# Mutating a nanobody against a DUF4102 domain-containing protein

The target was a DUF4102 domain-containing protein from Rhodobacterales.

Target sequence: MTAPLFHRETDDRYHGEIARHGRFRVVACKDGLQWIVQRRKAGAGGRWVALGYFRTRDALLRLWTALDCPVGPDLAHLPRTFGGSAHG

Starting nanobody, numbered sequentially along the chain: EVQLVESGGGLVQPGGSLTLSCAASGSTISFFFMAWYRQAPGKKRELVAGINSGGRTTYMDSVKGRFTISRDNAKNSVYLQMNSLRAEDTAVYYCAAISLDGSYDDYWGQGTLVTVSS

Predicted structure:
Amino acid sequence: MTAPLFHRETDDRYHGEIARHGRFRVVACKDGLQWIVQRRKAGAGGRWVALGYFRTRDALLRLWTALDCPVGPDLAHLPRTFGGSAHG
Amino acid sequence: EVQLVESGGGLVQPGGSLTLSCAASGSTISFFFMAWYRQAPGKKRELVAGINSGGRTTYMDSVKGRFTISRDNAKNSVYLQMNSLRAEDTAVYYCAAISLDGSYDDYWGQGTLVTVSS
């Protein structure tokens, strides 16, 4: 296991990132409880802020597509609920 | 350069209904993702409902079936119909206009207080 450099969910290089499109991305929260849809904050800081928190893929994808973001393979393969395939 | 002004907040009993309005000026909101957020004391601000330019909606799970977001681009306005209100819905509600491609800053209203108490 490599030592994680980026534990903070707001960091651009956060290790839990699942997908990104434009100024939006999906991450797994650091506590392992849910997905977060984030938006890049304008300005020099370059940090990310949460737009919504989701335990189901359907709710996550409803916001994602409402933001005009395409559903790629990384999101299409998510389990129906958070943590559904984490161990397999 | 969009200015957002919320109205319609107030005191309401559990089980009651309330309609929030968000009037925009300065520019059309027709191209924005429009949203209602809420923040209760000591809690993080959370997305309640959103509606894109094509009318596609999203809701947080705890309000689905009780709340309805709508937009009227001709009136440059967004609404939140809140039914079957509960004490947990007590919060300051904010209207937001979110730019999808980052061409504009995000815009926020001042907030309107909704209190659900018997």

Every structure and outcome here came from a computer prediction, and none was measured in an experiment.

1. The first mutation was T58I, in the nanobody's CDR2, where threonine rested against R62 and L63 of a target helix. The prediction for T58I on this target was a probable wash, so the starting design remained the baseline. Isoleucine lay against the same two residues. Elsewhere, binder M60 gained contact with target F54, binder D106 lost its salt bridge to target R23, and binder R56 and S99 switched partners. The even result suggested that threonine's hydroxyl group was dispensable.

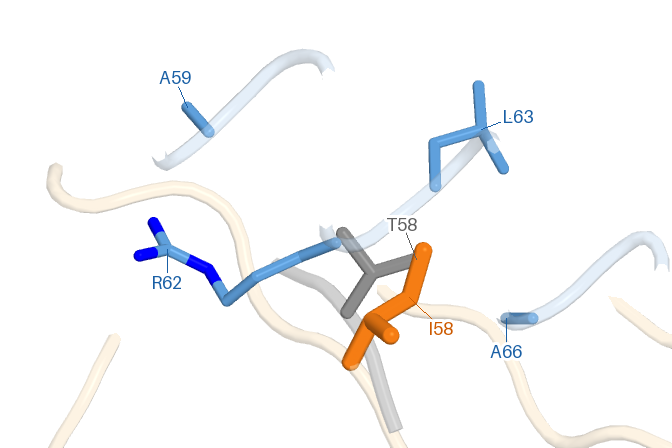
T58I beside target A59, R62, L63 and A66, with the old side chain in gray, the new one in orange and target residues in blue. Dashes in these pictures mark polar contacts in a single prediction; a bond that most other predictions lack is treated as absent in the text.

2. T58R replaced the same threonine, next to target R62 and L63, with a long, positively charged side chain. Following T58R, the nanobody was predicted to bind much more weakly, and the mutation was dropped. The variant could not be placed reliably on the target, leaving no new contacts to interpret. Repulsion between the new arginine and target R62 was a plausible cause.

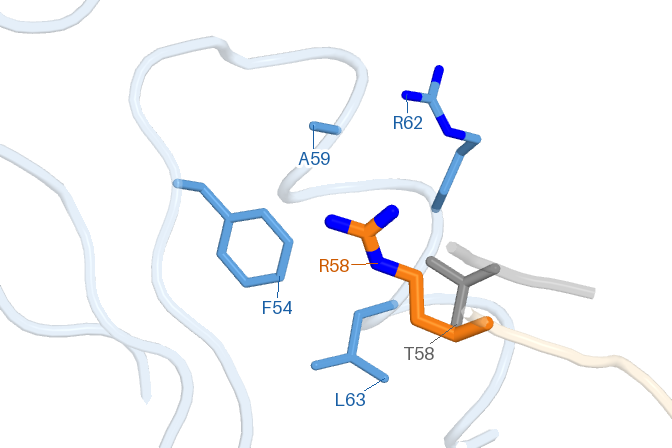
T58R with target F54, A59, R62 and L63.

3. T58A trimmed the threonine facing target R62 and L63 down to a methyl group. Incorporating T58A was predicted to boost affinity, and this variant became the baseline. Alanine kept both contacts, and nothing was gained or lost elsewhere. A small nonpolar side chain may have fitted more comfortably against the helix, with no hydroxyl group to pull out of water.

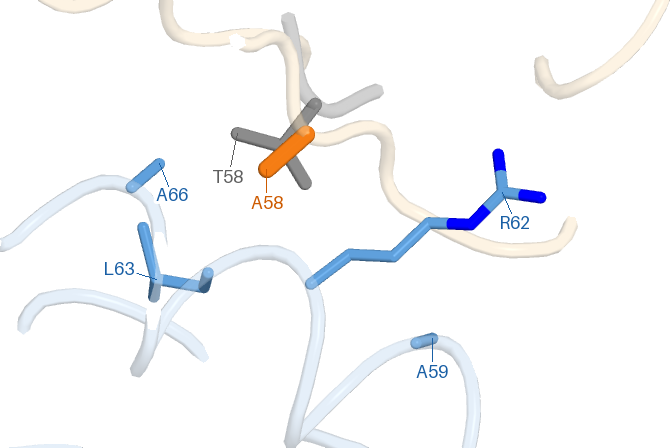
T58A alongside target A59, R62, L63 and A66.

4. A58K put lysine in place of the new alanine, which sat against target R62 and L63. The computed verdict was a probable impairment, and a large one, so alanine stayed. As with arginine, no dependable model of the complex emerged. Two long, positive side chains had now fared alike, strengthening the inference that their charge was unwelcome beside target R62.

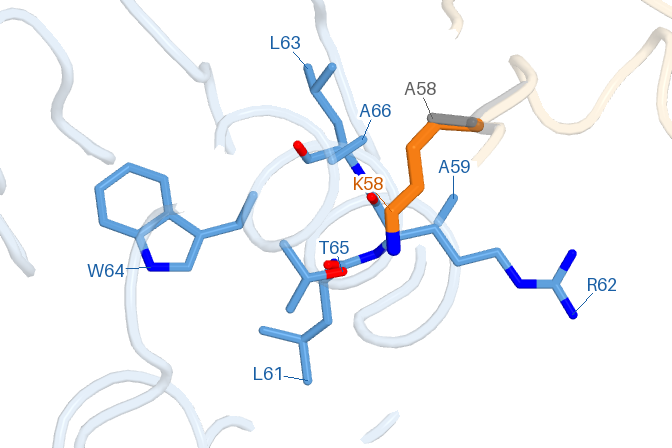
The A58K variant laid onto the earlier design's pose, with target residues including R62, L63, T65 and A66.

5. Y104E changed a CDR3 tyrosine that only grazed target R23. With this mutation, the nanobody was expected to bind more strongly, making T58A/Y104E the baseline. Glutamate made just glancing contact with target R23 and A42, while framework residue M60 settled against target F54. A negative charge might have suited the positive neighborhood of target R23, R39 and K41, although no salt bridge from E104 appeared to support that reading.

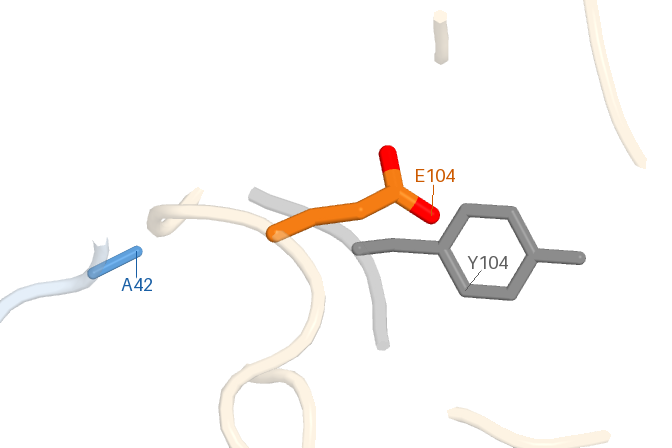
Y104E near target A42.

6. G102I added a branched side chain to a CDR3 glycine that lightly brushed target R23 and A42. Incorporating it reduced predicted affinity, and glycine was retained. Isoleucine pressed against target R23 and R40, and the backbone of binder D101 gained a hydrogen bond to R23, but binder L100 lost contact with target L67. The loop may have needed glycine's flexibility or small size more than it needed the added contacts.

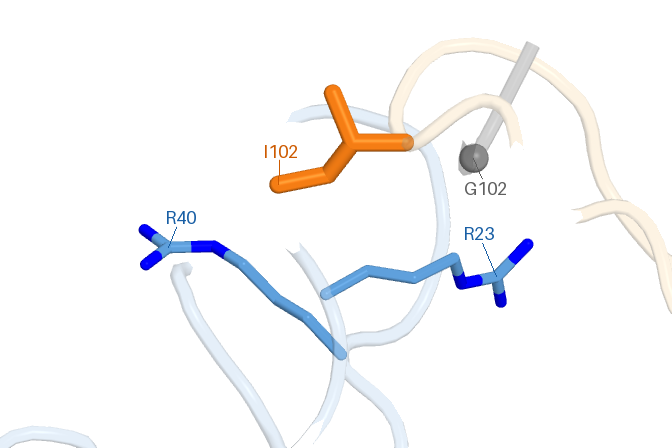
G102I with target R23 and R40.

7. D105L exchanged a CDR3 aspartate, at the fringe of target R39, K41 and A42, for leucine. D105L came out as a probable impairment to modelled binding and was set aside. Leucine kept only a faint contact with target A42. Because charges attract at a distance, the aspartate could have been helping near the target's arginine and lysine without fitting tightly against either.

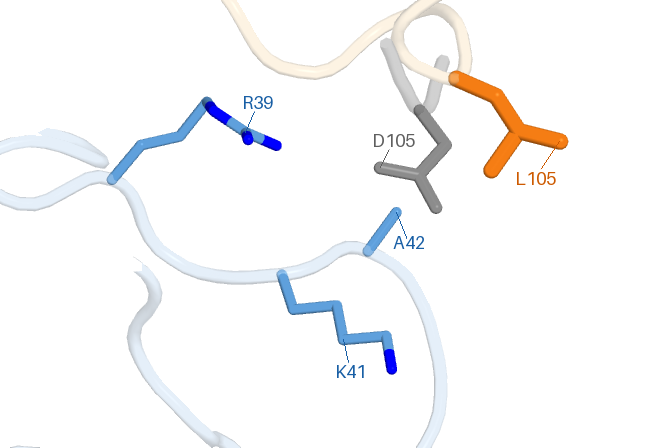
D105L beside target R39, K41 and A42.

8. D106W replaced the next CDR3 aspartate, which lay against target R39 and formed a salt bridge with it. Following D106W, predicted binding was weaker, so the baseline held. Tryptophan rested on target V49 and L51 instead. The backbones of binder S99 and E104 gained hydrogen bonds to target R39, and that of binder S103 to target R23, while binder M60 left target F54. These new interactions apparently could not make up for the losses, particularly the salt bridge.

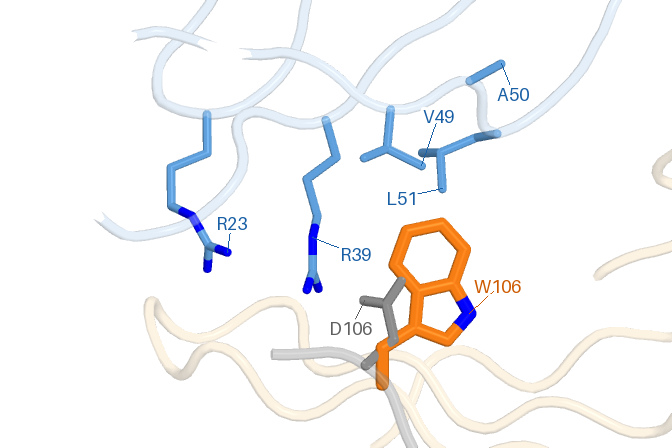
D106W among target R23, R39, V49, A50 and L51.

9. A58M returned to the CDR2 alanine facing target R62 and L63. Incorporating methionine left expected affinity about the same, and alanine was kept. Methionine held both contacts and also reached target A66. Binder R56 traded its packing against target T65 for a hydrogen bond to that residue's backbone, and the backbone of binder Y59 bonded to target R62. Since a long, neutral side chain was tolerated, charge looked more likely than length to explain the arginine and lysine results.

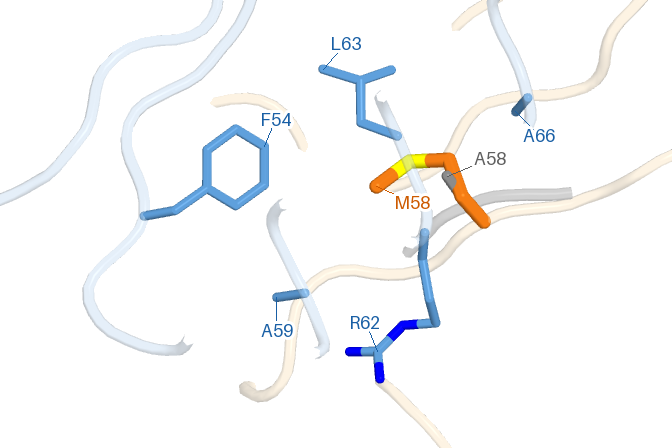
A58M with target F54, A59, R62, L63 and A66.

10. I98S placed a small polar residue where a CDR3 isoleucine skimmed target R23, R39 and L51. The prediction for I98S was a probable impairment, and it was not carried forward. Serine retained only a light touch on target R39. Binder D61 gained a hydrogen bond to the backbone of target R55, but binder Y37 lost its bond to the backbone of target L51. Binder F33 and L47 also came away from target L63 and G52, respectively. Isoleucine's bulk may have helped seat the surrounding interface.

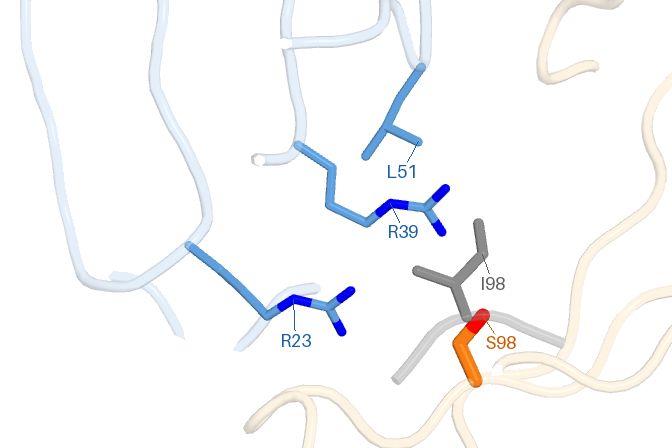
I98S near target R23, R39 and L51.

11. S99D introduced a negative charge at a CDR3 serine whose backbone formed a hydrogen bond with target R23. After this change, the nanobody was computed to bind more weakly, and serine stayed. The backbone bond survived, but aspartate made no salt bridge, and binder D106 no longer lay against target R39. The larger side chain may have disturbed the loop; simply being near an arginine did not make an acidic residue useful.

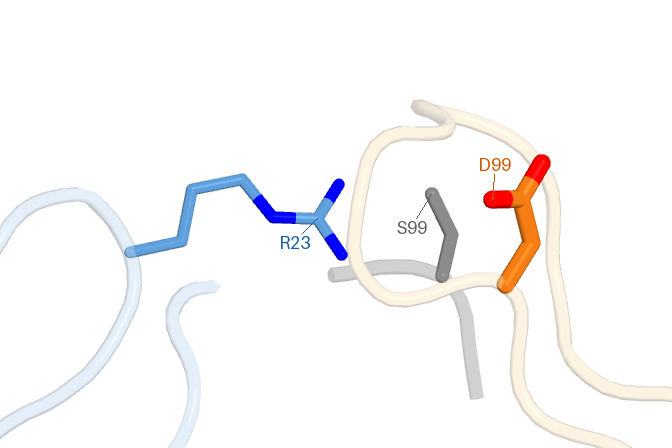
S99D with target R23.

12. N52Y swapped a CDR2 asparagine, hydrogen-bonded to the backbone of target A66, for tyrosine. Incorporating N52Y was predicted to reduce affinity sharply, and the variant was discarded. The nanobody sat differently on the target, with tyrosine bonding to the backbone of target L51 and leaning on target L63. The ring probably could not reproduce asparagine's short polar contact with the helix, which may have helped fix the original orientation.

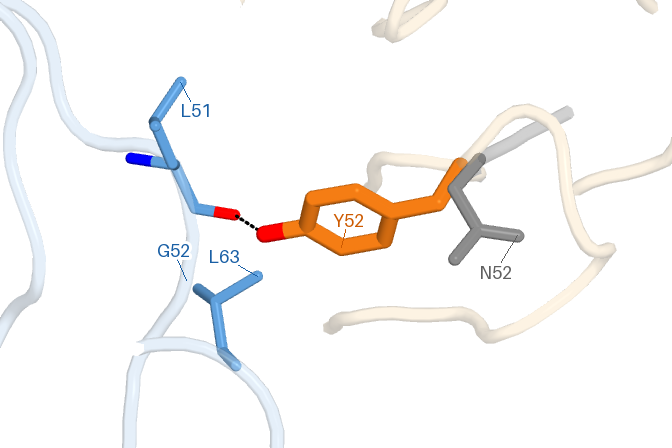
N52Y with target L51, G52 and L63, showing the old binder laid onto the new pose.

13. D105N kept the approximate shape of the CDR3 aspartate bordering target R39, K41 and A42, but removed its charge. This registered as a probable impairment in predicted binding, leaving the baseline unchanged. Asparagine found no consistent target contact, and packing was lost between binder Y37 and target L51, and between binder D106 and target R39. With leucine and asparagine both falling short, negative charge was the likeliest asset of D105.

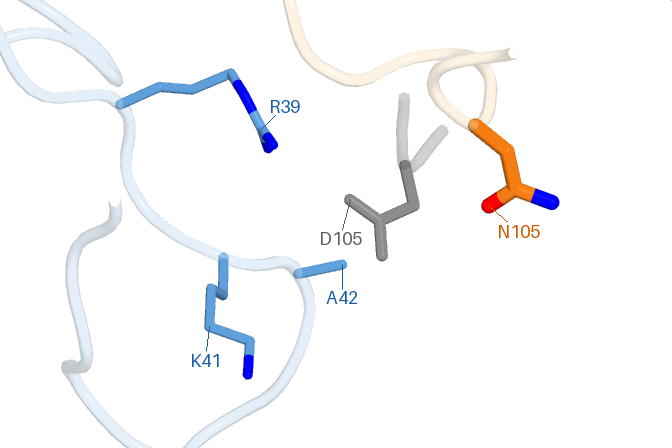
D105N alongside target R39, K41 and A42.

14. G102W put tryptophan at the CDR3 glycine that just reached target R23 and A42. Following G102W, modelled binding was weaker, and glycine again stayed. The ring lay against target R23 and R40, and the backbone of binder E104 gained a hydrogen bond to R23. However, binder Y37 and L100 lost their packing against target L51 and L67, respectively. Both bulky replacements had now done worse, consistent with a loop shape that favored glycine.

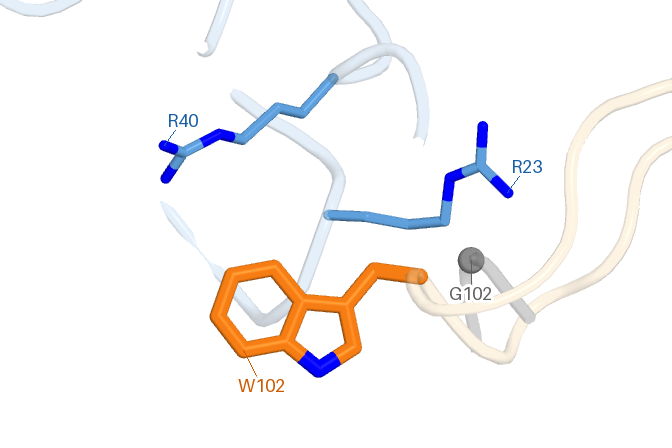
G102W beside target R23 and R40.

15. L100P replaced a CDR3 leucine that nestled against target F24 and L67. Incorporating L100P boosted predicted affinity, and the baseline became T58A/L100P/Y104E. Proline made only slight contact with target R23 and F24, so the contacts did not explain the gain. Its ring restricts backbone motion and might have steadied CDR3 in a shape suited to the target.

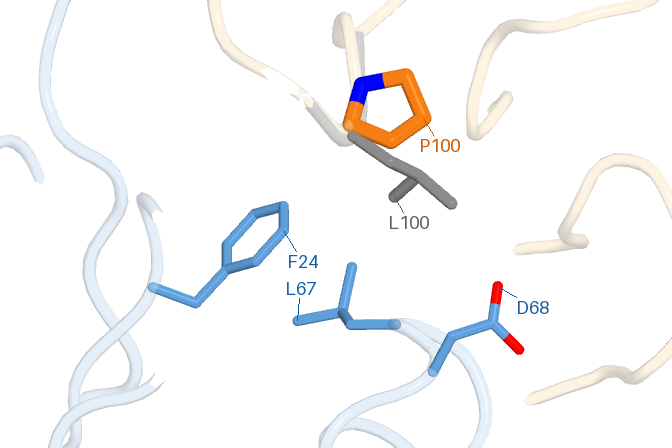
L100P with target F24, L67 and D68.

16. T28S removed a methyl group from a CDR1 threonine that had no lasting contact with the target. The computed result was a probable wash, and threonine was retained. Serine did not engage the target either. A conservative change away from the interface presumably had little to influence.

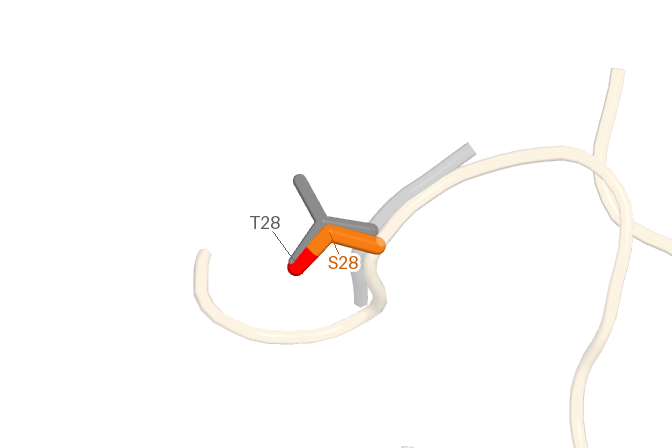
T28S, with no target residue close enough to be drawn.

17. S99K put a positive charge at the CDR3 serine whose backbone bonded to target R23. Following S99K, the nanobody was predicted to bind more weakly, and the mutation was dropped. Lysine preserved the backbone hydrogen bond, and no changed contact accounted for the decline. Repulsion from target R23 was possible, but aspartate had also done worse here, so a preference for a small, neutral side chain fitted both results better.

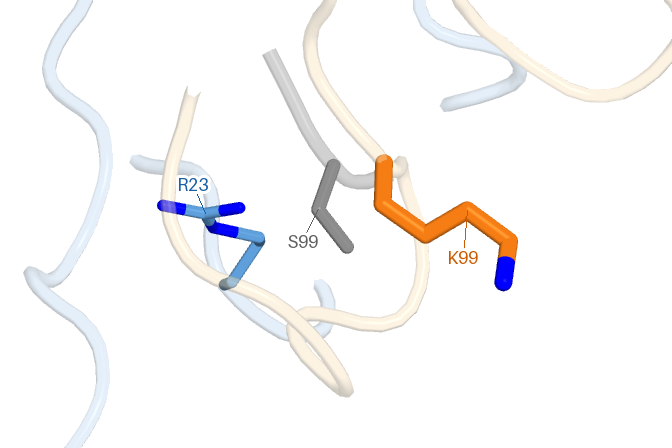
S99K near target R23.

The best design overall was T58A/L100P/Y104E, which was predicted to bind far better than the starting nanobody and had a confidently modelled interface.

Final sequence: EVQLVESGGGLVQPGGSLTLSCAASGSTISFFFMAWYRQAPGKKRELVAGINSGGRTAYMDSVKGRFTISRDNAKNSVYLQMNSLRAEDTAVYYCAAISPDGSEDDYWGQGTLVTVSS

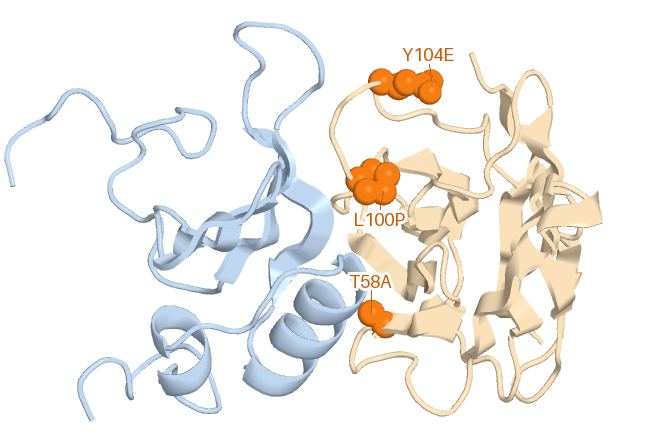
The whole final complex, with the target in pale blue, the binder in pale orange and the side chains changed by T58A/L100P/Y104E as orange spheres.

Along the target helix, the predictions favored nonpolar packing with a few well-placed polar contacts. In the final design, binder F33 covered target L63, A66 and L67, and binder R56 lay against target T65 and A66. Binder N52 hydrogen-bonded to target D68 and the backbone of A66. At binder position 58, facing target R62 and L63, alanine was preferred to threonine, and methionine did about as well as alanine.

The nanobody's framework carried part of the interface too. Its Y37 met target L51, its L47 met target G52 and L63, and its M60 met target F54, while its D61 formed a salt bridge with target R62. These positions, like binder F33 and R56, were never mutated, so their preferences remained untested.

In CDR3, the predictions favored negative charge at positions 104 to 106, facing the target's basic patch. In the final design, binder D106 formed salt bridges with target R23 and R39, and binder D105 hydrogen-bonded to the backbone of target A42. The rest of the loop did best with hydrophobic isoleucine at 98, small neutral serine at 99, proline at 100 and glycine at 102.

The changes to avoid, by these predictions, were above all a positive charge at binder position 58 and a tyrosine ring at 52. Also disfavored were serine at 98, either charge at 99, bulk at 102 and loss of the aspartate at 105 or 106, even when the replacement made new contacts of its own.